A binder for this site had to satisfy two kinds of chemistry at once: covering exposed aromatic and aliphatic side chains while accommodating the acidic and basic groups beside them. The target was a nucleotidyltransferase domain-containing protein from Bacillota, and the binder was a nanobody. All structures and effects described here came from computation, and none was measured in an experiment.

Target sequence: MKKLGYRVLAEDGITVYHEREAIKINVLQAFSNIDADIFLFGSRATGKAHERSDYDIGYYADQISPQMLTELKDKLEEMPIAARVDLVDFTNLNSEFIRIALRGGVEIWKQRKKNSLFS

Starting nanobody: QVQLQESGGGLVQAGGSLRLSCAVSGIAVSDLNLYWYRQAPGKQRELVAIILRSGLTYYADSAKGRFTISRDNTKNTVYLQMDNLKPEDTAVYYCNAKTVTDNYWGQGTQVTVSS

This is the structural model for those sequences.
């Protein structure tokens, strides 16, 4: 079993690194200029995950560059972590599937201003 | 070159079962989010079941409890097991595979459920 993490230095000079936070930082940076809902779902959000469980990251936005998605995917795949990160497009799922997928709970990382799934 | 090929459709009596297959070539199924859609005559195409790369599965209410989506990475194939079929399940069933950037469709397989 292999577990890796990231260390981030805060201005106070002491920080705790965690692979979830490193994933979150990279995803939010890629979406920094995009009005999107970004959220963790699946077992990592519901507390049922083990060390090798995937990170399921949902996004919901009107328009996203395919190039940005490719760059983000490649960056996440190069991270020194054992778990896989799966980016899931919620934009075109119908409301029934969205409700079912989110029923177990989510961790909201970013909430869009217009027509958020969480408003 | 990614290709999806559905099979396993046919004519079946109500209450019966069918297993649809979506054989994938050109990419590993373990790298894909896979979707089964269906379209009945005169109706819009509707999503029936999802299996994510992570193995999470989701079902439409009309399919839950009767249909099971699964994946065999060794055969590079995704399945839709359909049990207790009803005439309203009659449709062309399509396999759809998505990566972060790409979207692939099969040609469809006809399922006909007679009363």
């Amino acid at each position: 079993m292999k577990k890796l993490g990231y260390r981030v230095l805060a201005e106070d000079g002491i920080t705790v690194y965690h692979e979830r936070e490193a994933i979150k930082i990279n995803v939010l940076q890629a979406f920094s200029n995009i009005d999107a809902d970004i959220f963790l779902f699946g077992s990592r959000a519901t507390g049922k995950a083990h060390e090798r469980s995937d990170y399921d990251i949902g996004y919901y936005a009107d328009q996203i560059s395919p190039q940005m998605l490719t760059e983000l995917k490649d960056k996440l795949e190069e991270m020194p972590i054992a778990a896989r990160v799966d980016l899931v497009d919620f934009t075109n799922l119908n409301s029934e599937f969205i409700r079912i997928a989110l029923r177990g709970g989510v961790e909201i990382w970013k909430q869009r201003k217009k027509n958020s799934l969480f408003s | 070159q990614v290709q999806l090929q559905e099979s396993g459709g046919g004519l079946v009596q109500a209450g019966g079962s069918l297993r649809l297959s979506c054989a994938v070539s050109g990419i590993a199924v373990s790298d894909l989010n896979l979707y089964w859609y269906r379209q009945a005559p005169g109706k819009q195409r509707e999503l029936v079941a999802i299996i994510l790369r992570s193995g999470l599965t989701y079902y439409a209410d009309s399919a839950k409890g009767r249909f099971t989506i699964s994946r065999d990475n060794t055969k590079n194939t995704v399945y839709l097991q359909m049990d207790n079929l009803k005439p309203e399940d009659t449709a062309v069933y399509y396999c759809n595979a998505k990566t972060v950037t790409d979207n692939y469709w099969g040609q469809g397989t006809q399922v006909t459920v007679s009363s």

Residues were numbered sequentially along each chain, without an antibody numbering scheme. In the starting model, the nanobody's CDR2 and nearby framework covered target Phe41, Val88 and Phe97, and CDR2 also met target Asp54, Asp56 and Asp86. CDR1 reached target Arg84, while CDR3 lay against the helix bearing target Leu69, Thr70 and Lys73. Each trial mutated the template, meaning the best nanobody so far, and was judged against it.

The first trial changed Ser54 to Asn in CDR2, where the serine rested against target Asp54 and hydrogen-bonded to Asp56. Predicted affinity was lower. The variant could not be placed reliably, but a longer amide may have fitted poorly where a small hydroxyl reached its partner.

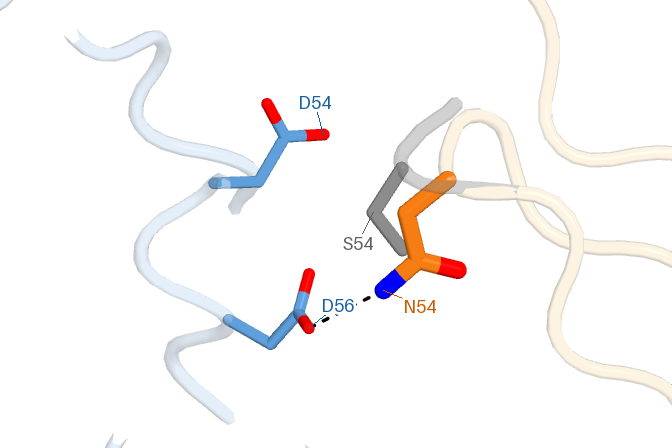
Ser54 to Asn beside target Asp54 and Asp56, with the old side chain gray, the new one orange and target residues blue. Here and below, any dashes link polar atoms that lie close in one sampled model; the description keeps to bonds found in a majority of the models.

Next came Ile50 to Arg, at a CDR2 position in contact with target Phe97. This variant was a poorer predicted binder, with no dependable pose. A charged group was probably a bad substitute for hydrocarbon against that ring.

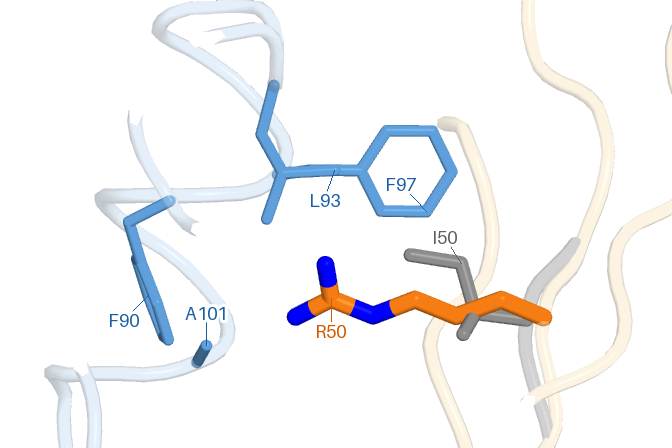
Ile50 to Arg, overlaid on the template's pose, near target Phe90, Leu93, Phe97 and Ala101.

Leu56 to Arg replaced a CDR2 side chain that leaned on target Phe41. It scored below the template. Its contacts remained uncertain, though the long, charged arginine may have been hard to accommodate beside the phenyl ring.

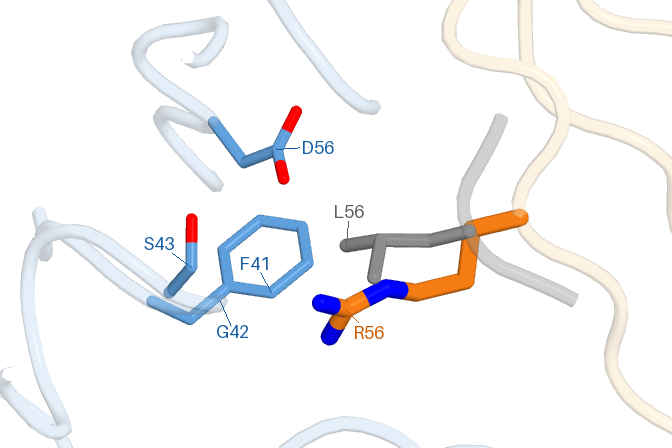
Leu56 to Arg with target Phe41, Gly42, Ser43 and Asp56.

One trial combined Arg53 to His with Ser54 to Tyr in CDR2. The arginine formed a salt bridge with target Asp86 but lay near the like-charged target Arg84, and the serine bonded to target Asp56. The predicted effect was negative, and no trustworthy pose emerged. Loss of either polar interaction, or the tyrosine's bulk, could have been responsible.

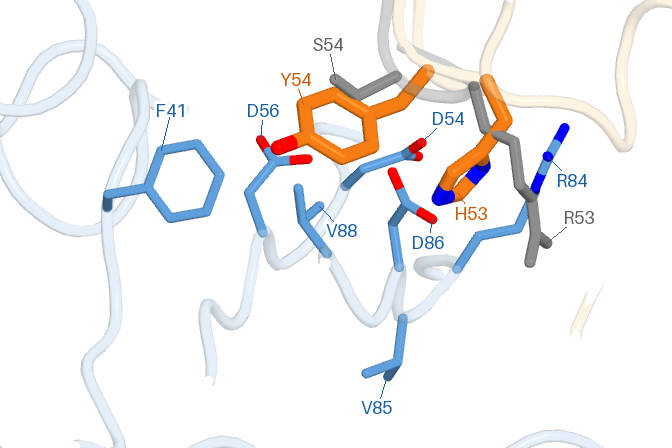
Arg53 to His and Ser54 to Tyr, overlaid on the template's pose, near target Asp54, Asp56, Arg84 and Asp86.

Arg53 to Phe changed the same arginine alone, removing its charge from beside target Asp86 and Arg84. Predicted binding was stronger, and this variant became the template. The ring packed against target Arg84, Val85 and Asp86, while nanobody Asn33 gained a hydrogen bond to Asp86. The salt bridge was apparently dispensable when a neutral ring covered the strand and the aspartate found another partner.

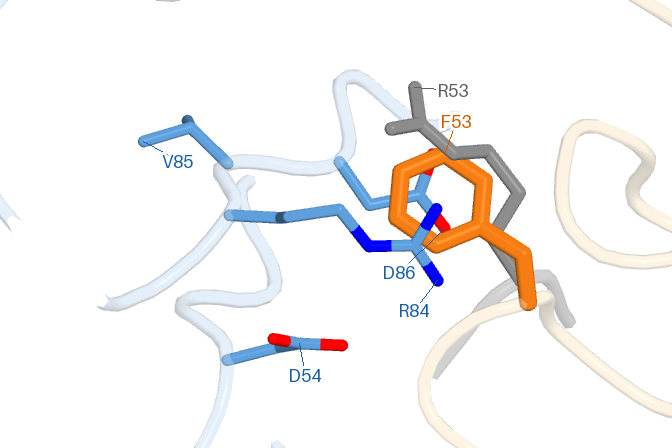
Arg53 to Phe with target Asp54, Arg84, Val85 and Asp86.

Tyr58 to Leu altered a CDR2 residue lying against target Phe41, Phe97, Ile100 and Ala101. Predicted affinity was essentially unchanged, so the tyrosine stayed. Leucine lost Phe41 but kept the other contacts, suggesting that nonpolar coverage of the helix mattered more than aromaticity.

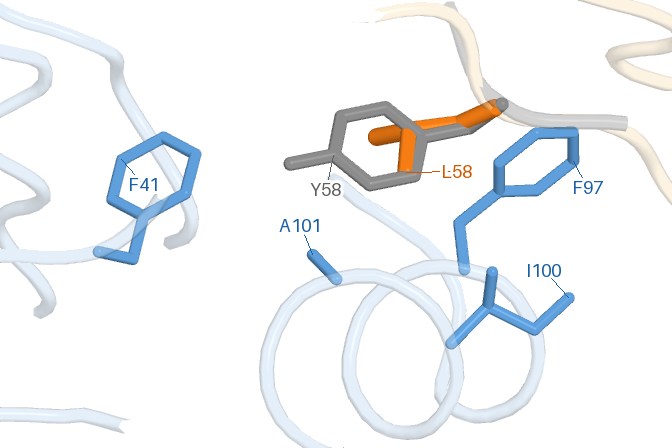
Tyr58 to Leu with target Phe41, Phe97, Ile100 and Ala101.

Tyr58 to Glu then put an acid at the same position, facing target Phe97 and its neighbors. Predicted binding was much weaker. The model gave no reliable placement; a likely cause was the cost of stripping water from a carboxylate against a hydrophobic patch.

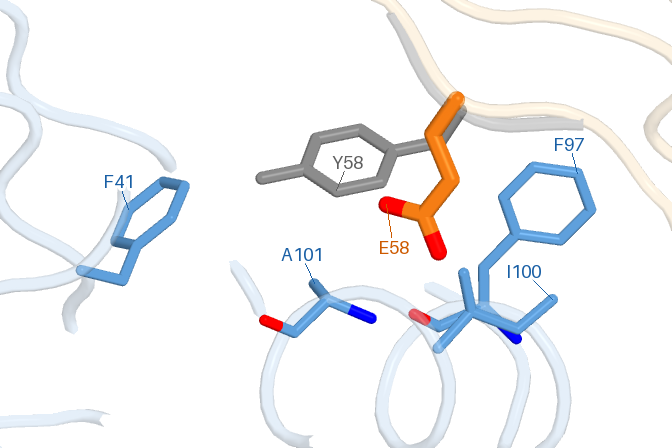
Tyr58 to Glu, overlaid on the template's pose, near target Phe41, Phe97, Ile100 and Ala101.

Leu52 to Trp and Tyr59 to Gln were made together in CDR2. The leucine sat against target Phe41 and Val88, whereas the tyrosine only grazed target Phe97 and Ile100. The pair scored far below the template and lacked a credible pose. Tryptophan may have overfilled the leucine's space, but the two effects could not be separated.

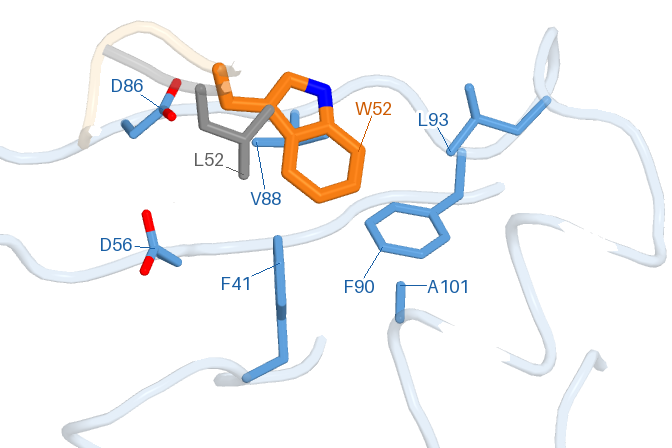
Leu52 to Trp amid target residues including Phe41, Asp56, Asp86 and Val88.

Tyr59 to Met changed only the residue at the fringe of target Phe97 and Ile100. Predicted affinity was much higher, and the mutation was carried forward. Methionine brushed the same residues just as lightly, so the contacts did not explain the gain.

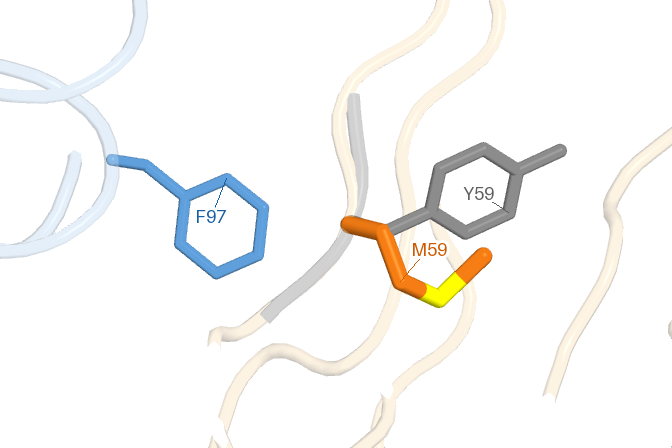
Tyr59 to Met with target Phe97.

In CDR3, Val100 to Glu replaced a side chain nestled against target Leu69, Lys73 and Leu87. The predicted effect was strongly negative, and the pose was uncertain. Although the lysine offered a possible charge partner, the two leucines probably made the spot too nonpolar for glutamate.

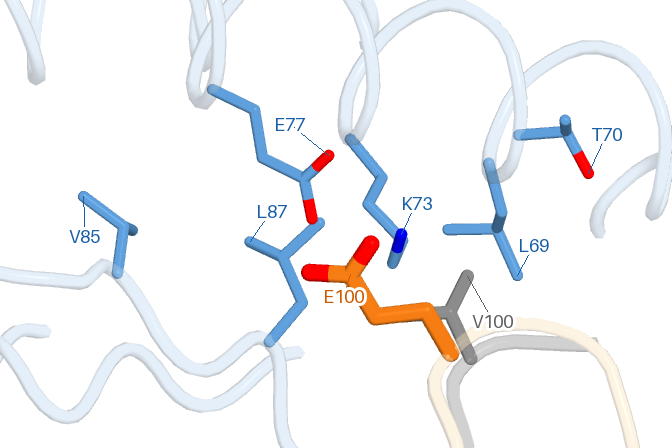
Val100 to Glu, overlaid on the template's pose, near target Leu69, Lys73, Glu77 and Leu87.

Leu52 to Asn revisited the contact with target Phe41 and Val88. The result was a far poorer predicted binder that could not be positioned with confidence. Asparagine is close to leucine in size, which pointed to lost hydrophobic character as the cause.

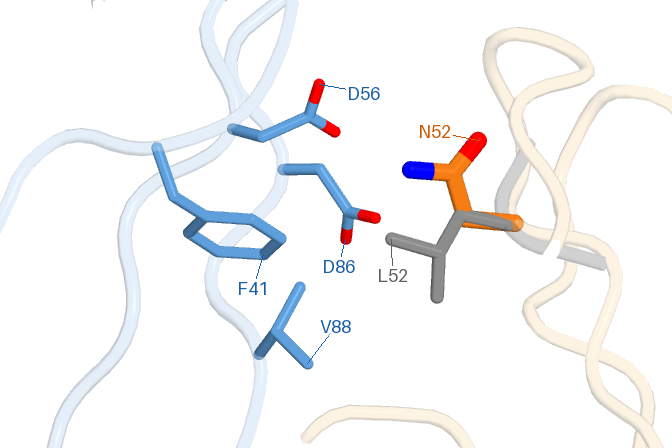
Leu52 to Asn, overlaid on the template's pose, near target Phe41, Asp56, Asp86 and Val88.

In CDR1, Ser30 to Pro changed a residue that made a backbone hydrogen bond with target Arg84. Predicted affinity was much lower. The bond survived, so the contacts offered no explanation, although proline's restricted backbone may have strained the loop.

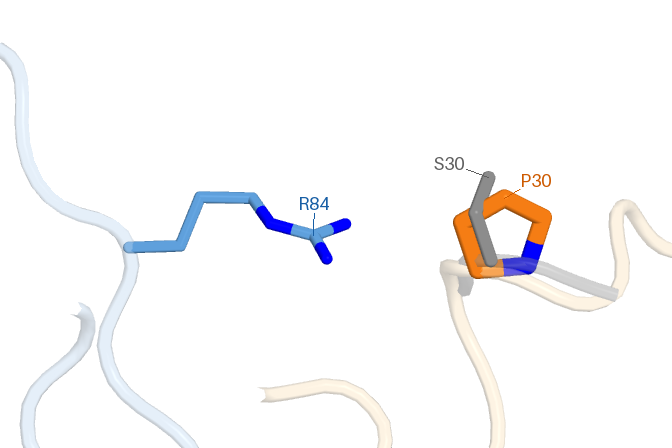
Ser30 to Pro with target Arg84.

Another trial paired Phe53 to Arg with Tyr58 to Phe. In the template, Phe53 lay on target Arg84 and Asp86, and Tyr58 covered target Phe41, Phe97, Ile100 and Ala101. The variant scored about level with the template and was not adopted. Phe58 kept the tyrosine's contacts, while Arg53 pressed against the like-charged Arg84 without regaining its salt bridge. The mutations may have offset each other, or position 53 may have mattered less in this background.

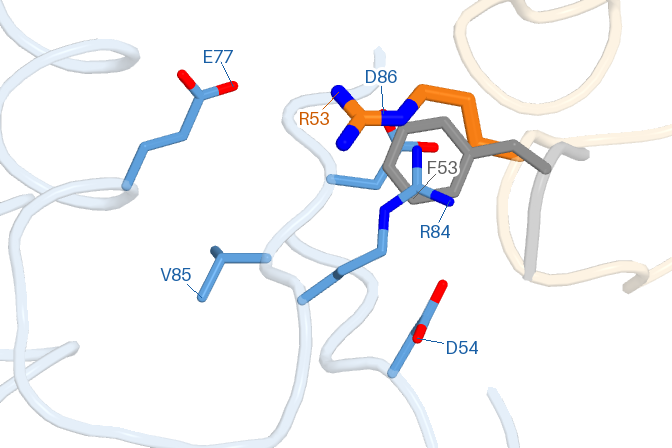
Phe53 to Arg with target Asp54, Glu77, Arg84, Val85 and Asp86.

Thr101 to Pro altered the CDR3 residue that touched target Thr70. The predicted effect was positive, giving a new template. Proline rested on target Pro66 instead, and nanobody Val100 gained a backbone hydrogen bond with target Lys73. Here proline's rigidity plausibly favored a loop shape that matched the helix.

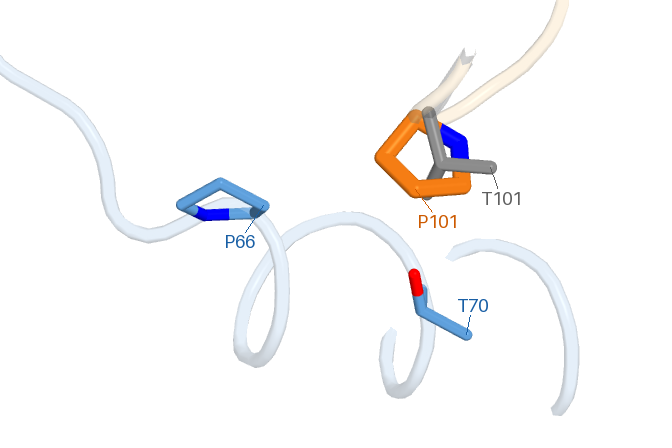
Thr101 to Pro with target Pro66 and Thr70.

Ser54 to Gly changed the residue that touched target Asp54 and hydrogen-bonded to Asp56. Predicted binding was far weaker. Glycine made a backbone hydrogen bond with Asp54, but the link to Asp56 disappeared. Together with the asparagine result, this suggested that serine supplied a hydroxyl at a suitable reach.

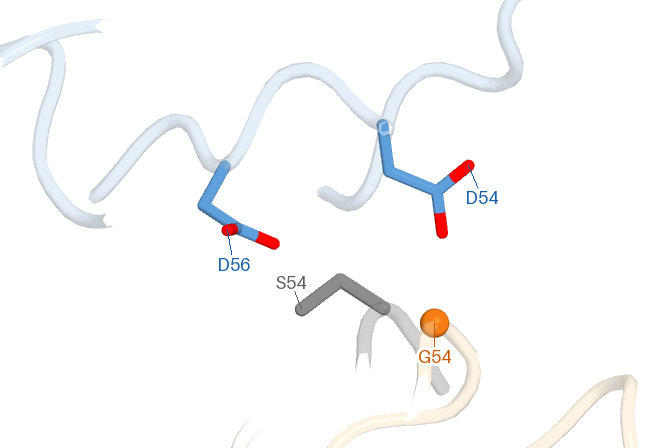
Ser54 to Gly with target Asp54 and Asp56.

Ser30 to Arg was combined with Leu56 to Ser. Ser30 made the backbone bond with target Arg84, and Leu56 by now contacted both Phe41 and Asp56 of the target. The pair scored above the template, and both were kept. Arg30 preserved the backbone bond, while Ser56 left Phe41 and only skimmed target Asp56. These contacts did not account for the gain, and neither mutation could be credited alone.

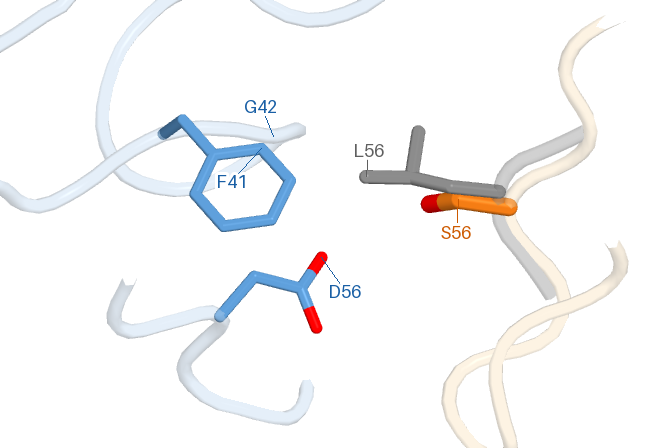
Leu56 to Ser with target Phe41, Gly42 and Asp56.

That variant was the best overall, carrying Ser30 to Arg, Arg53 to Phe, Leu56 to Ser, Tyr59 to Met and Thr101 to Pro. It was a far better predicted binder than the starting nanobody, and its confidently modelled interface also included a salt bridge from nanobody Asp31 to target Arg84.

Final nanobody: QVQLQESGGGLVQAGGSLRLSCAVSGIAVRDLNLYWYRQAPGKQRELVAIILFSGSTYMADSAKGRFTISRDNTKNTVYLQMDNLKPEDTAVYYCNAKTVPDNYWGQGTQVTVSS

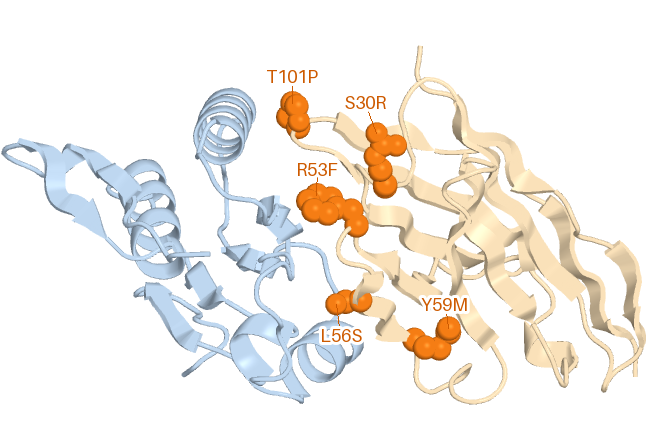
The final complex, with the target pale blue, the nanobody pale orange and side chains that differ from the start as orange spheres.

For this target, the predictions favored a binder with hydrophobic anchors: Ile50 and a tyrosine or leucine at 58 against target Phe97, Leu52 against target Phe41 and Val88, and Val100 against target Leu69 and Lys73. At the charged edge, they favored the small hydroxyl of Ser54 for target Asp56 and, less decisively, a phenyl ring at 53 over target Arg84 to Asp86. They also preferred proline at 101 and, for reasons the contacts left open, methionine at 59 and the pairing of Arg30 with Ser56. They argued against proline at binder position 30, asparagine or glycine at 54, asparagine at 52, and charges facing the nonpolar patches, whether arginine at 50 or 56 or glutamate at 58 or 100.